A tyrosine marks one end of the site on this Thioesterase family protein from Rhodospirillales, sitting on a β-strand close to an aspartate from a neighbouring helix. The binder is a 72-residue miniprotein that lies along that strand. Its structures come from modelling and its changes in binding are estimated from them, with nothing checked by experiment.

Target sequence: MSAPLRTIDLKPHREVVRPEWADYNNHLNDAFYLVIFSHATDAVMDQIGLDAAERERTKHSLFTAELHLNYLKEVKVGTEVRVETTFLGHDAKRLHIFHTMYRGDDDEPVATNEQMQLSMDMTGPRVAPLQPAVLSRIEAITAEHAKRDKPAQMGRSIALPPKKG

Starting binder: GEVARELERVPPEALELLAEKMAPAKGIRVDDPDDAFRVAVTVSRPVRDADGNLVTVTASSSIEIVPDDDDS

Predicted complex (target, then binder):
């Protein structure tokens, strides 16, 4: 399936903090920040041609190999959070993304999650190249996102492997 | 294949996250040496130090997944 290219903008992931995710102070428990970021990664996959149906049909998926979870501010139960994602780079088998979580329409980050995603053939499971349609979408999104400033919270340890010279 | 590396000094939450990733990661076949990859978890949070200053504490842990040797 190779859909025609449309707008390149990724839609943010939005979700309301659930009561069962609360700590004693009615704030989002530390563990559930990562759950929300995992949901945001699923939303990215839906937008690059790797929704649940395509994963089942092709047996391809992504594995989050590296992550940097950065807690910045507390979030209360009942708050709608918004996760925006920047594609930082890719190669034939990897996608480097940066998630930023905000409250509603605020501009102040409450948490970030930098990830290195690894392309998988789940029949192995094994590392496998990104399928052409998925790679084409990733290329287009990455080119558009390259116009953005790098996130202030971007770390130095997660990086694509160097190309062989 | 896989190679366990010595875990560096890591707060418990980062180590717990790495442990959750290790079992699925060890099940991933790596046939081509160029497909070797790192499994890594880094956690950062603000804390107040003994003087009351707000500082960021960062901890990380990682392990490399590499192809099996041809004799293993």
């Amino acid at each position: 399936m190779s859909a025609p290219l449309r707008t390149i903008d990724l839609k943010p992931h939005r979700e309301v903090v659930r009561p069962e995710w609360a700590d004693y102070n009615n704030h989002l428990n530390d563990a559930f920040y990562l759950v929300i970021f995992s949901h945001a990664t699923d939303a990215v996959m839906d937008q690059i041609g790797l929704d649940a149906a395509e994963r089942e049909r092709t047996k391809h998926s992504l594995f989050t190999a590296e992550l940097h979870l950065n807690y910045l501010k507390e979030v209360k139960v009942g708050t709608e959070v918004r996760v925006e994602t920047t594609f930082l780079g890719h190669d034939a088998k990897r996608l480097h993304i940066f998630h930023t979580m905000y409250r509603g329409d605020d501009d102040e980050p409450v948490a970030t999650n930098e990830q290195m995603q690894l392309s998988m053939d789940m029949t192995g499971p094994r590392v496998a190249p990104l399928q052409p349609a998925v790679l084409s979408r990733i290329e287009a999104i990455t080119a558009e996102h390259a116009k953005r400033d790098k996130p202030a919270q971007m770390g130095r340890s997660i990086a694509l492997p160097p190309k062989k010279g | 294949g896989e190679v366990a590396r010595e875990l560096e000094r890591v707060p418990p939450e980062a180590l717990e996250l790495l442990a959750e990733k290790m079992a699925p990661a060890k099940g991933i076949r790596v046939d081509d040496p160029d497909d070797a990859f790192r499994v890594a978890v880094t956690v950062s949070r603000p804390v107040r130090d003994a003087d009351g200053n707000l500082v960021t504490v960062t901890a990380s842990s990682s392990i490399e997944i590499v192809p099996d040797d041809d004799d293993s």

The tyrosine is the target's Y71, and the aspartate is D30. The binder's first strand pairs with the target's, using the backbones of A40, T42 and S44 to hydrogen-bond to target A65, L67, L69 and Y71. Its first helix lies against target L34 and F63, and the loop between that helix and the strand reaches target K93, R94, M120 and P125 to V127. At each step, a script makes one or more replacements in the parent, meaning the best design so far.

The first step, E13R, leaves predicted affinity about where it was. The original glutamate, on the binder's helix, has no steady partner, whereas the arginine rests against target A31. Meanwhile binder R45 loses its salt bridge to target D30. The gain and the loss may cancel, and the starting design remains the parent.

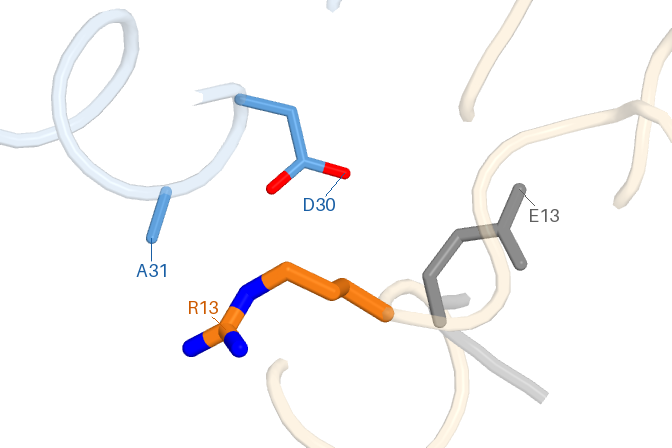
E13R near target D30 and A31, with the old side chain in gray, the new one in orange and target residues in blue. Dashes in these pictures mark polar contacts in a single prediction; the discussion ignores those that don't recur across predictions.

P24K is predicted to be harmless, without being an improvement. Proline and lysine alike only graze target F63 from this position in the helix. Lysine is usually the better helix former, but that brings no visible benefit here, and it is not kept.

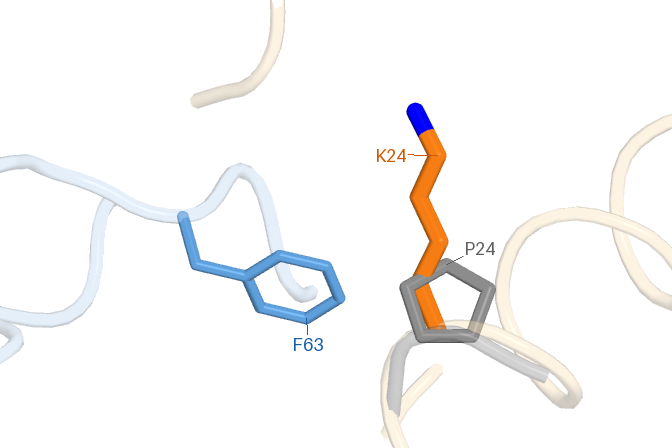
P24K beside target F63.

With E13R+L18F+P24K+I63V, predicted affinity rises, and this design becomes the parent. R13 again meets target A31, this time without costing binder R45 its salt bridge, and K24 still only brushes target F63. Binder positions 18, in the helix, and 63, in the second strand, have no steady target contact before or after. Since E13R and P24K are each neutral alone, the gain may come from the other two adjusting the binder's fold, or from the combination. No single replacement can take the credit.

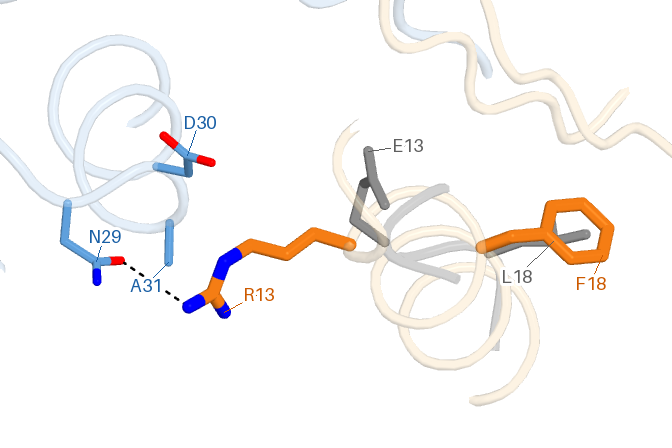
E13R and L18F, with target N29, D30 and A31.

G1S makes no real difference to the modelled interaction. Neither glycine nor serine engages the target from the binder's N-terminal loop, so the parent keeps its glycine.

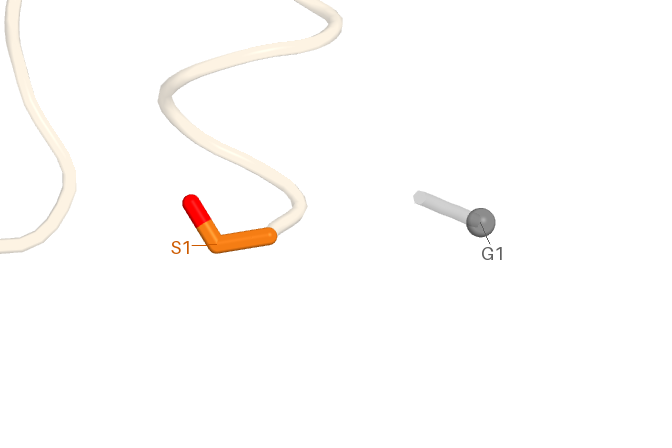
G1S, with the old binder laid onto the new pose and no target residue near enough to draw.

R13Y+K21M+A36E+V39W gives a far poorer predicted binder. In the helix, Y13 touches target L34 as well as A31. Binder K21 had lain against target T64 and L67 and hydrogen-bonded to the T64 backbone; methionine cannot donate that bond and touches A65 instead. In the loop, E36 keeps the backbone hydrogen bond to target R94. In the strand, V39 had hardly reached target A65, while tryptophan spreads over F63, A65 and L118.

The binder's loop also shifts, with R29 meeting target R126 and V127, D31 forming a salt bridge to R126, and D35 leaving V127. The lost lysine and the bulky tryptophan are both plausible causes of the drop, but this step cannot separate them.

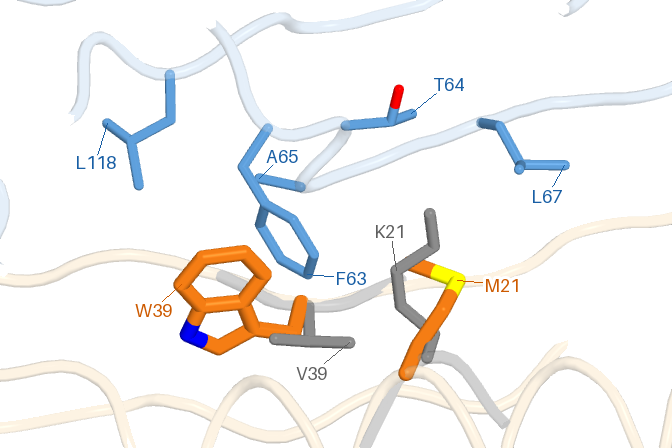
K21M and V39W among target F63, T64, A65, L67 and L118.

For V39L on its own, the predicted effect is neutral. Leucine extends beyond the valine to contact target F63 and A65, and binder R29 and D31 again pick up target R126. There seems to be room for a somewhat larger hydrophobic side chain, but filling it earns nothing, and the valine stays.

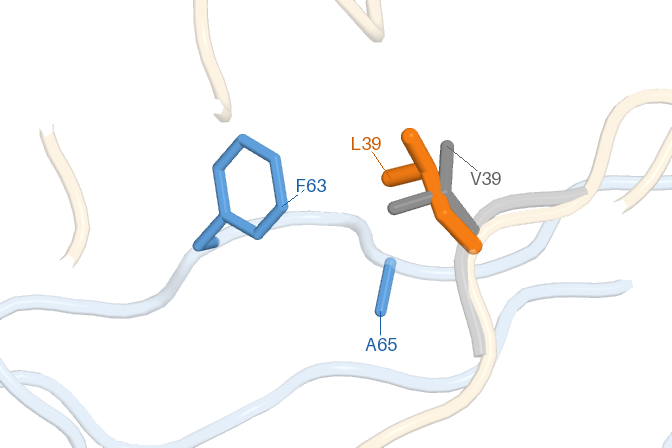
V39L next to target F63 and A65.

The modelled interaction gets weaker with V41A. Both side chains touch target L67 from the binder's pairing strand, but alanine offers less hydrophobic surface and favors a β-strand less. The helix appears to resettle: binder P11 meets target D30, F18 meets L67, and L17 moves from L34 to A31. Binder K21 loses its hydrogen bond to target T64, and A40 its contact with E66. I infer that the valine helps hold the helix and strand in place against the target.

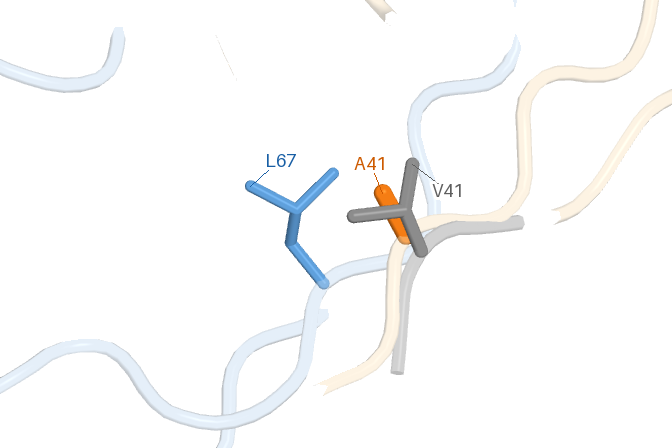
V41A against target L67.

Predicted affinity falls steeply with G27Q+R29M+D35E+V43R, and the binder can no longer be placed reliably, so there are no new contacts to read. In the parent's loop, G27 skims target P125, R29 makes a backbone hydrogen bond with it, and D35 pairs with K93 while touching V127. On the strand, V43 lies against target Y71. Losing a flexible glycine could strain the loop, and a long, charged arginine may fit badly in the valine's place, but either explanation is conjecture.

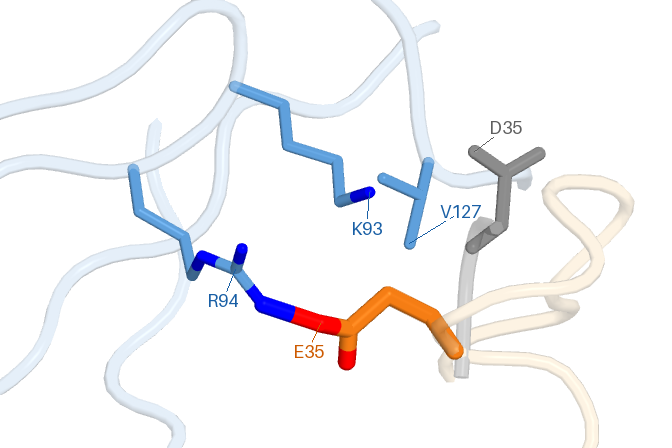
D35E, with target K93, R94 and V127.

L17F+A25L+R29N+F37Y is predicted to be very harmful. Both helix positions grow, with F17 adding target V35 to its L34 contact and L25 adding A65 to F63. In the loop, N29 loses the backbone bond to target P125, although binder I28 now touches that proline. On the strand, Y37 keeps target L118 and V127 but brings a hydroxyl into this hydrophobic patch. Binder K21 again loses its bond to target T64. The larger side chains may push the helix out of position, though the blame cannot be assigned to any one.

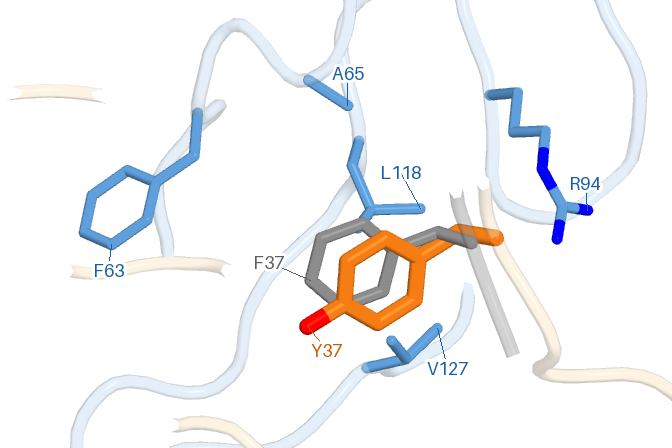
F37Y, with target F63, A65, R94, L118 and V127.

S61F makes a better predicted binder and is carried into the parent. The position is on the binder's second strand, and neither residue has a steady target contact, so the interface offers no explanation. Phenylalanine suits β-strands and could firm up the binder's own core, but that is an inference.

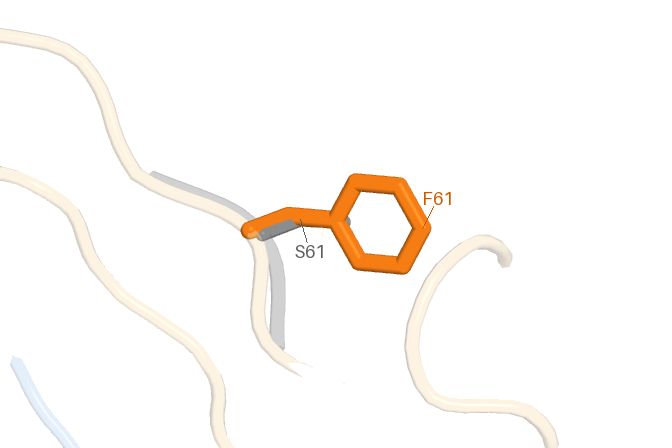
S61F, with no target residue close enough to be drawn.

The predicted effect of A25Y is negative. The alanine sits on the helix directly against target F63, yet the much larger tyrosine finds no steady partner. Binder K21 also comes away from target T64, and I28 from R126. Probably the space beside F63 is too tight for a ring, which would also fit the poor showing of the design containing A25L.

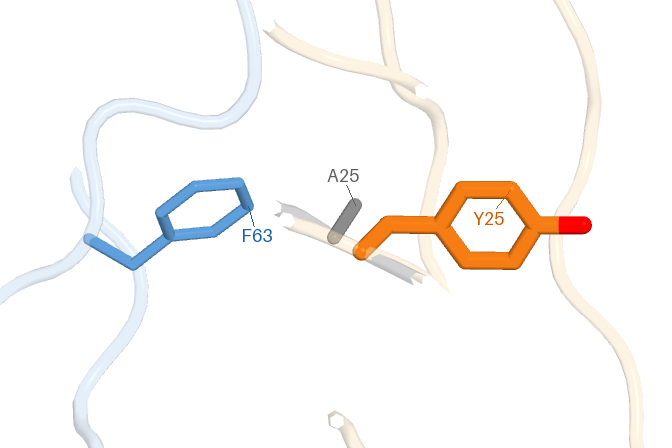
A25Y beside target F63.

After E8A, predicted affinity is essentially unchanged, and the parent stands. This helix position has no steady contact with the target as either residue. Its neighbour R9 gains a salt bridge to target D30, but an extra, probably exposed ion pair need not be worth much.

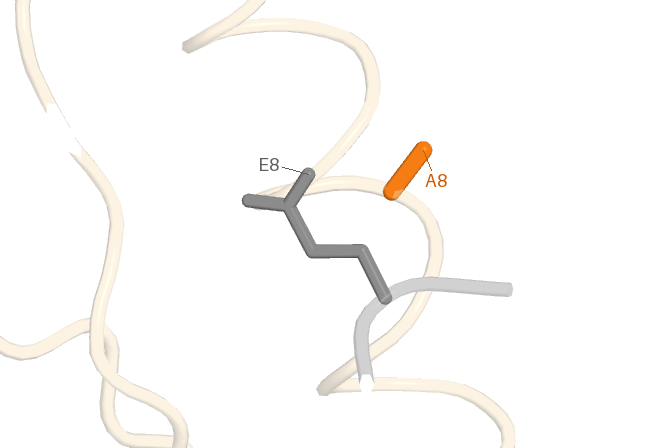
E8A, with the old binder laid onto the new pose and no target residue within drawing range.

With P12A the modelled interaction gets stronger, and this design takes over as the parent. The proline had touched target D30 and Y71, while the alanine has no steady contact of its own. Around it, binder R9 forms a salt bridge with target D30, S44 settles against H68, and P46 reaches L72, though K21 gives up L67. The R9 bridge also appears with E8A to no benefit, so it is unlikely to be the whole reason. Replacing proline restores a backbone amide in the helix and may let this end of the binder seat better.

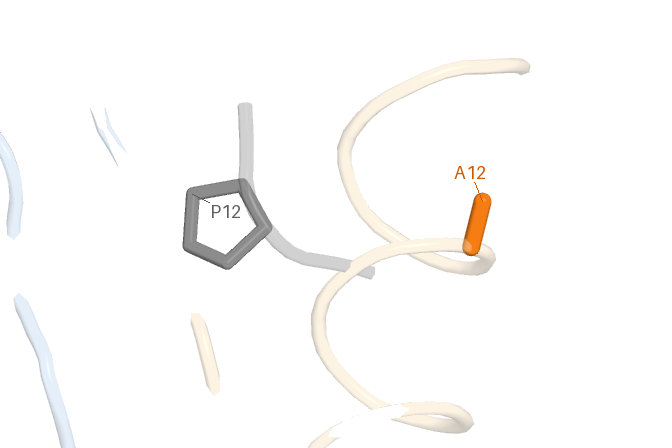
P12A, with the old binder laid onto the new pose and no target residue close enough to show.

K21H sends predicted affinity sharply down. Histidine keeps the lysine's contacts with target F63 and T64, including the hydrogen bond to the T64 backbone. The losses lie elsewhere: binder R13 leaves target A31, which A14 now touches, L17 leaves L34, and P46 leaves L72. The hydrogen bond alone is therefore not enough. A short, rigid, largely uncharged ring may have to shift the helix to make a bond that lysine reaches easily. Methionine, also tried here, likewise lacks lysine's charged tip.

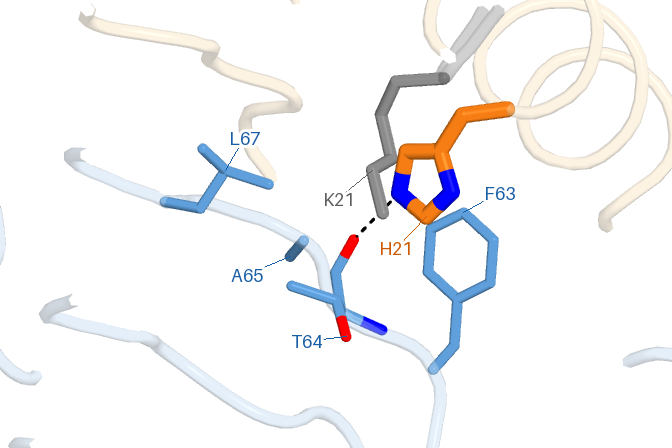
K21H among target F63, T64, A65 and L67.

R45N yields a much poorer predicted binder. From the end of the pairing strand, arginine lies along target Y71 and forms a salt bridge with D30. The short, neutral asparagine loses the bridge and only just reaches the ring. Binder R13, A25 and A36 also lose their holds on target A31, F63 and R94, respectively, although D35 gains contact with K93. Since the bridge disappears in the E13R step without a net penalty, arginine's value probably lies in combining its charge with a long side chain that covers the tyrosine.

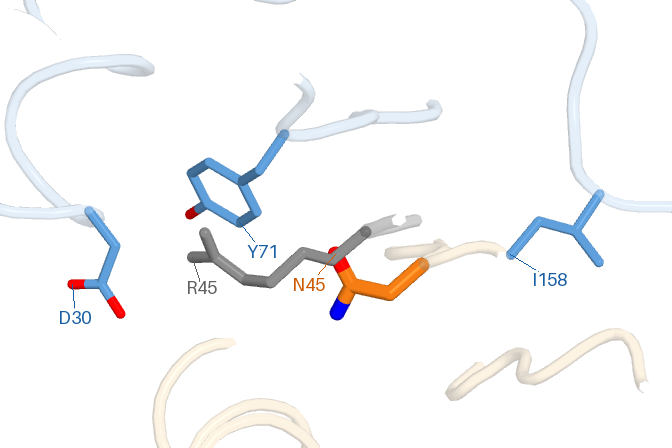
R45N, with target D30, Y71 and I158.

P46Q proves neutral for predicted affinity and is not adopted. Glutamine keeps the proline's contact with target L72 and, having a free backbone amide, adds a hydrogen bond to the Y71 backbone. Extending the strand pairing at this end apparently adds little.

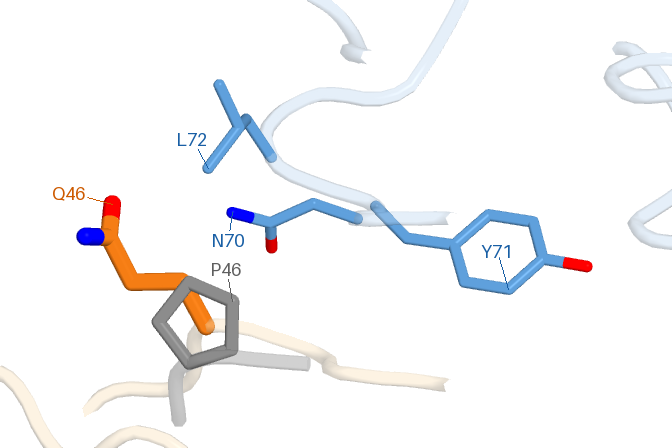
P46Q alongside target N70, Y71 and L72.

The modelled interaction becomes far weaker with R38N+T42W+S44L+R45M, all on the pairing strand. N38 still touches target E66 but loses the arginine's salt bridge to it and the hydrogen bond to the S157 backbone. W42 adds target S157 to its H68 contact. L44 stays against target H68 and N70 but cannot make the serine's hydrogen bond to H68, and M45 keeps Y71 without the bridge to D30.

The backbone pairing at positions 42 and 44 survives, and binder K21, K24 and D35 gain contacts with target L67, F63 and K93. The lost polar interactions are thus the likely cause, consistent with R45N, although the individual shares are unknown.

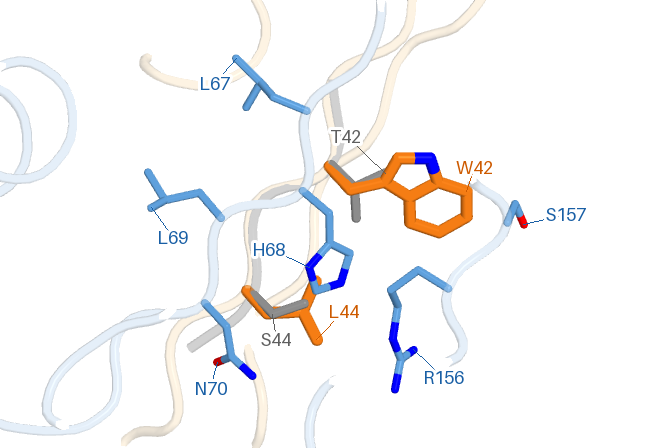
S44L and T42W, with target L67, H68, L69, N70, R156 and S157.

The best design overall is P12A+E13R+L18F+P24K+S61F+I63V, a far better predicted binder than the start, with a confidently modelled interface.

Final binder: GEVARELERVPARALELFAEKMAKAKGIRVDDPDDAFRVAVTVSRPVRDADGNLVTVTASFSVEIVPDDDDS

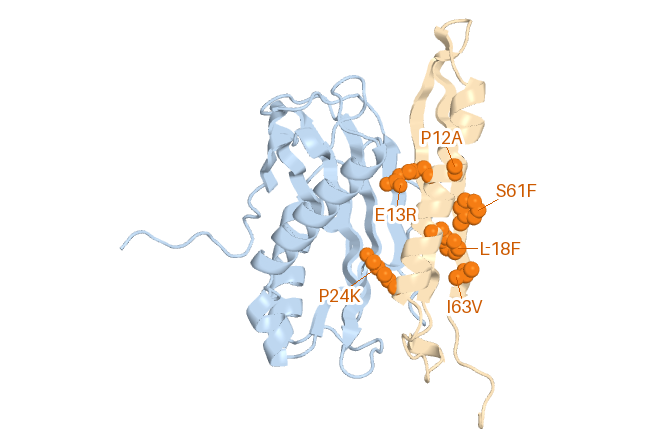
The final complex, with the target in pale blue, the binder in pale orange and side chains that differ from the start as orange spheres.

For this target, the predictions favor a binder strand that pairs with A65 through Y71 and carries suitable side chains. Single replacements support a hydrophobic valine at binder position 41 against target L67, a long, positive arginine at 45 for Y71 and D30, a flexible lysine at 21 reaching the T64 backbone, and a small residue at 25 against F63. Less direct evidence, from contacts and grouped replacements, favors keeping binder R38 for target E66, S44 for H68, and hydrophobic L17, F37 and V43 for L34, the L118 and V127 patch, and Y71, respectively. The same goes for the binder's loop, where R29 and D35 meet target P125 and K93.

The predictions argue against adding bulk at binder position 25, shortening the side chains at 21, 41 or 45, and exchanging the strand's polar residues wholesale for hydrophobic ones. Extra contacts alone often bring nothing. The predicted gains come with alanine in place of proline at 12, phenylalanine at 61 and the group containing F18 and V63, none of these residues steadily touching the target, which suggests that a well-formed scaffold behind the interface matters too.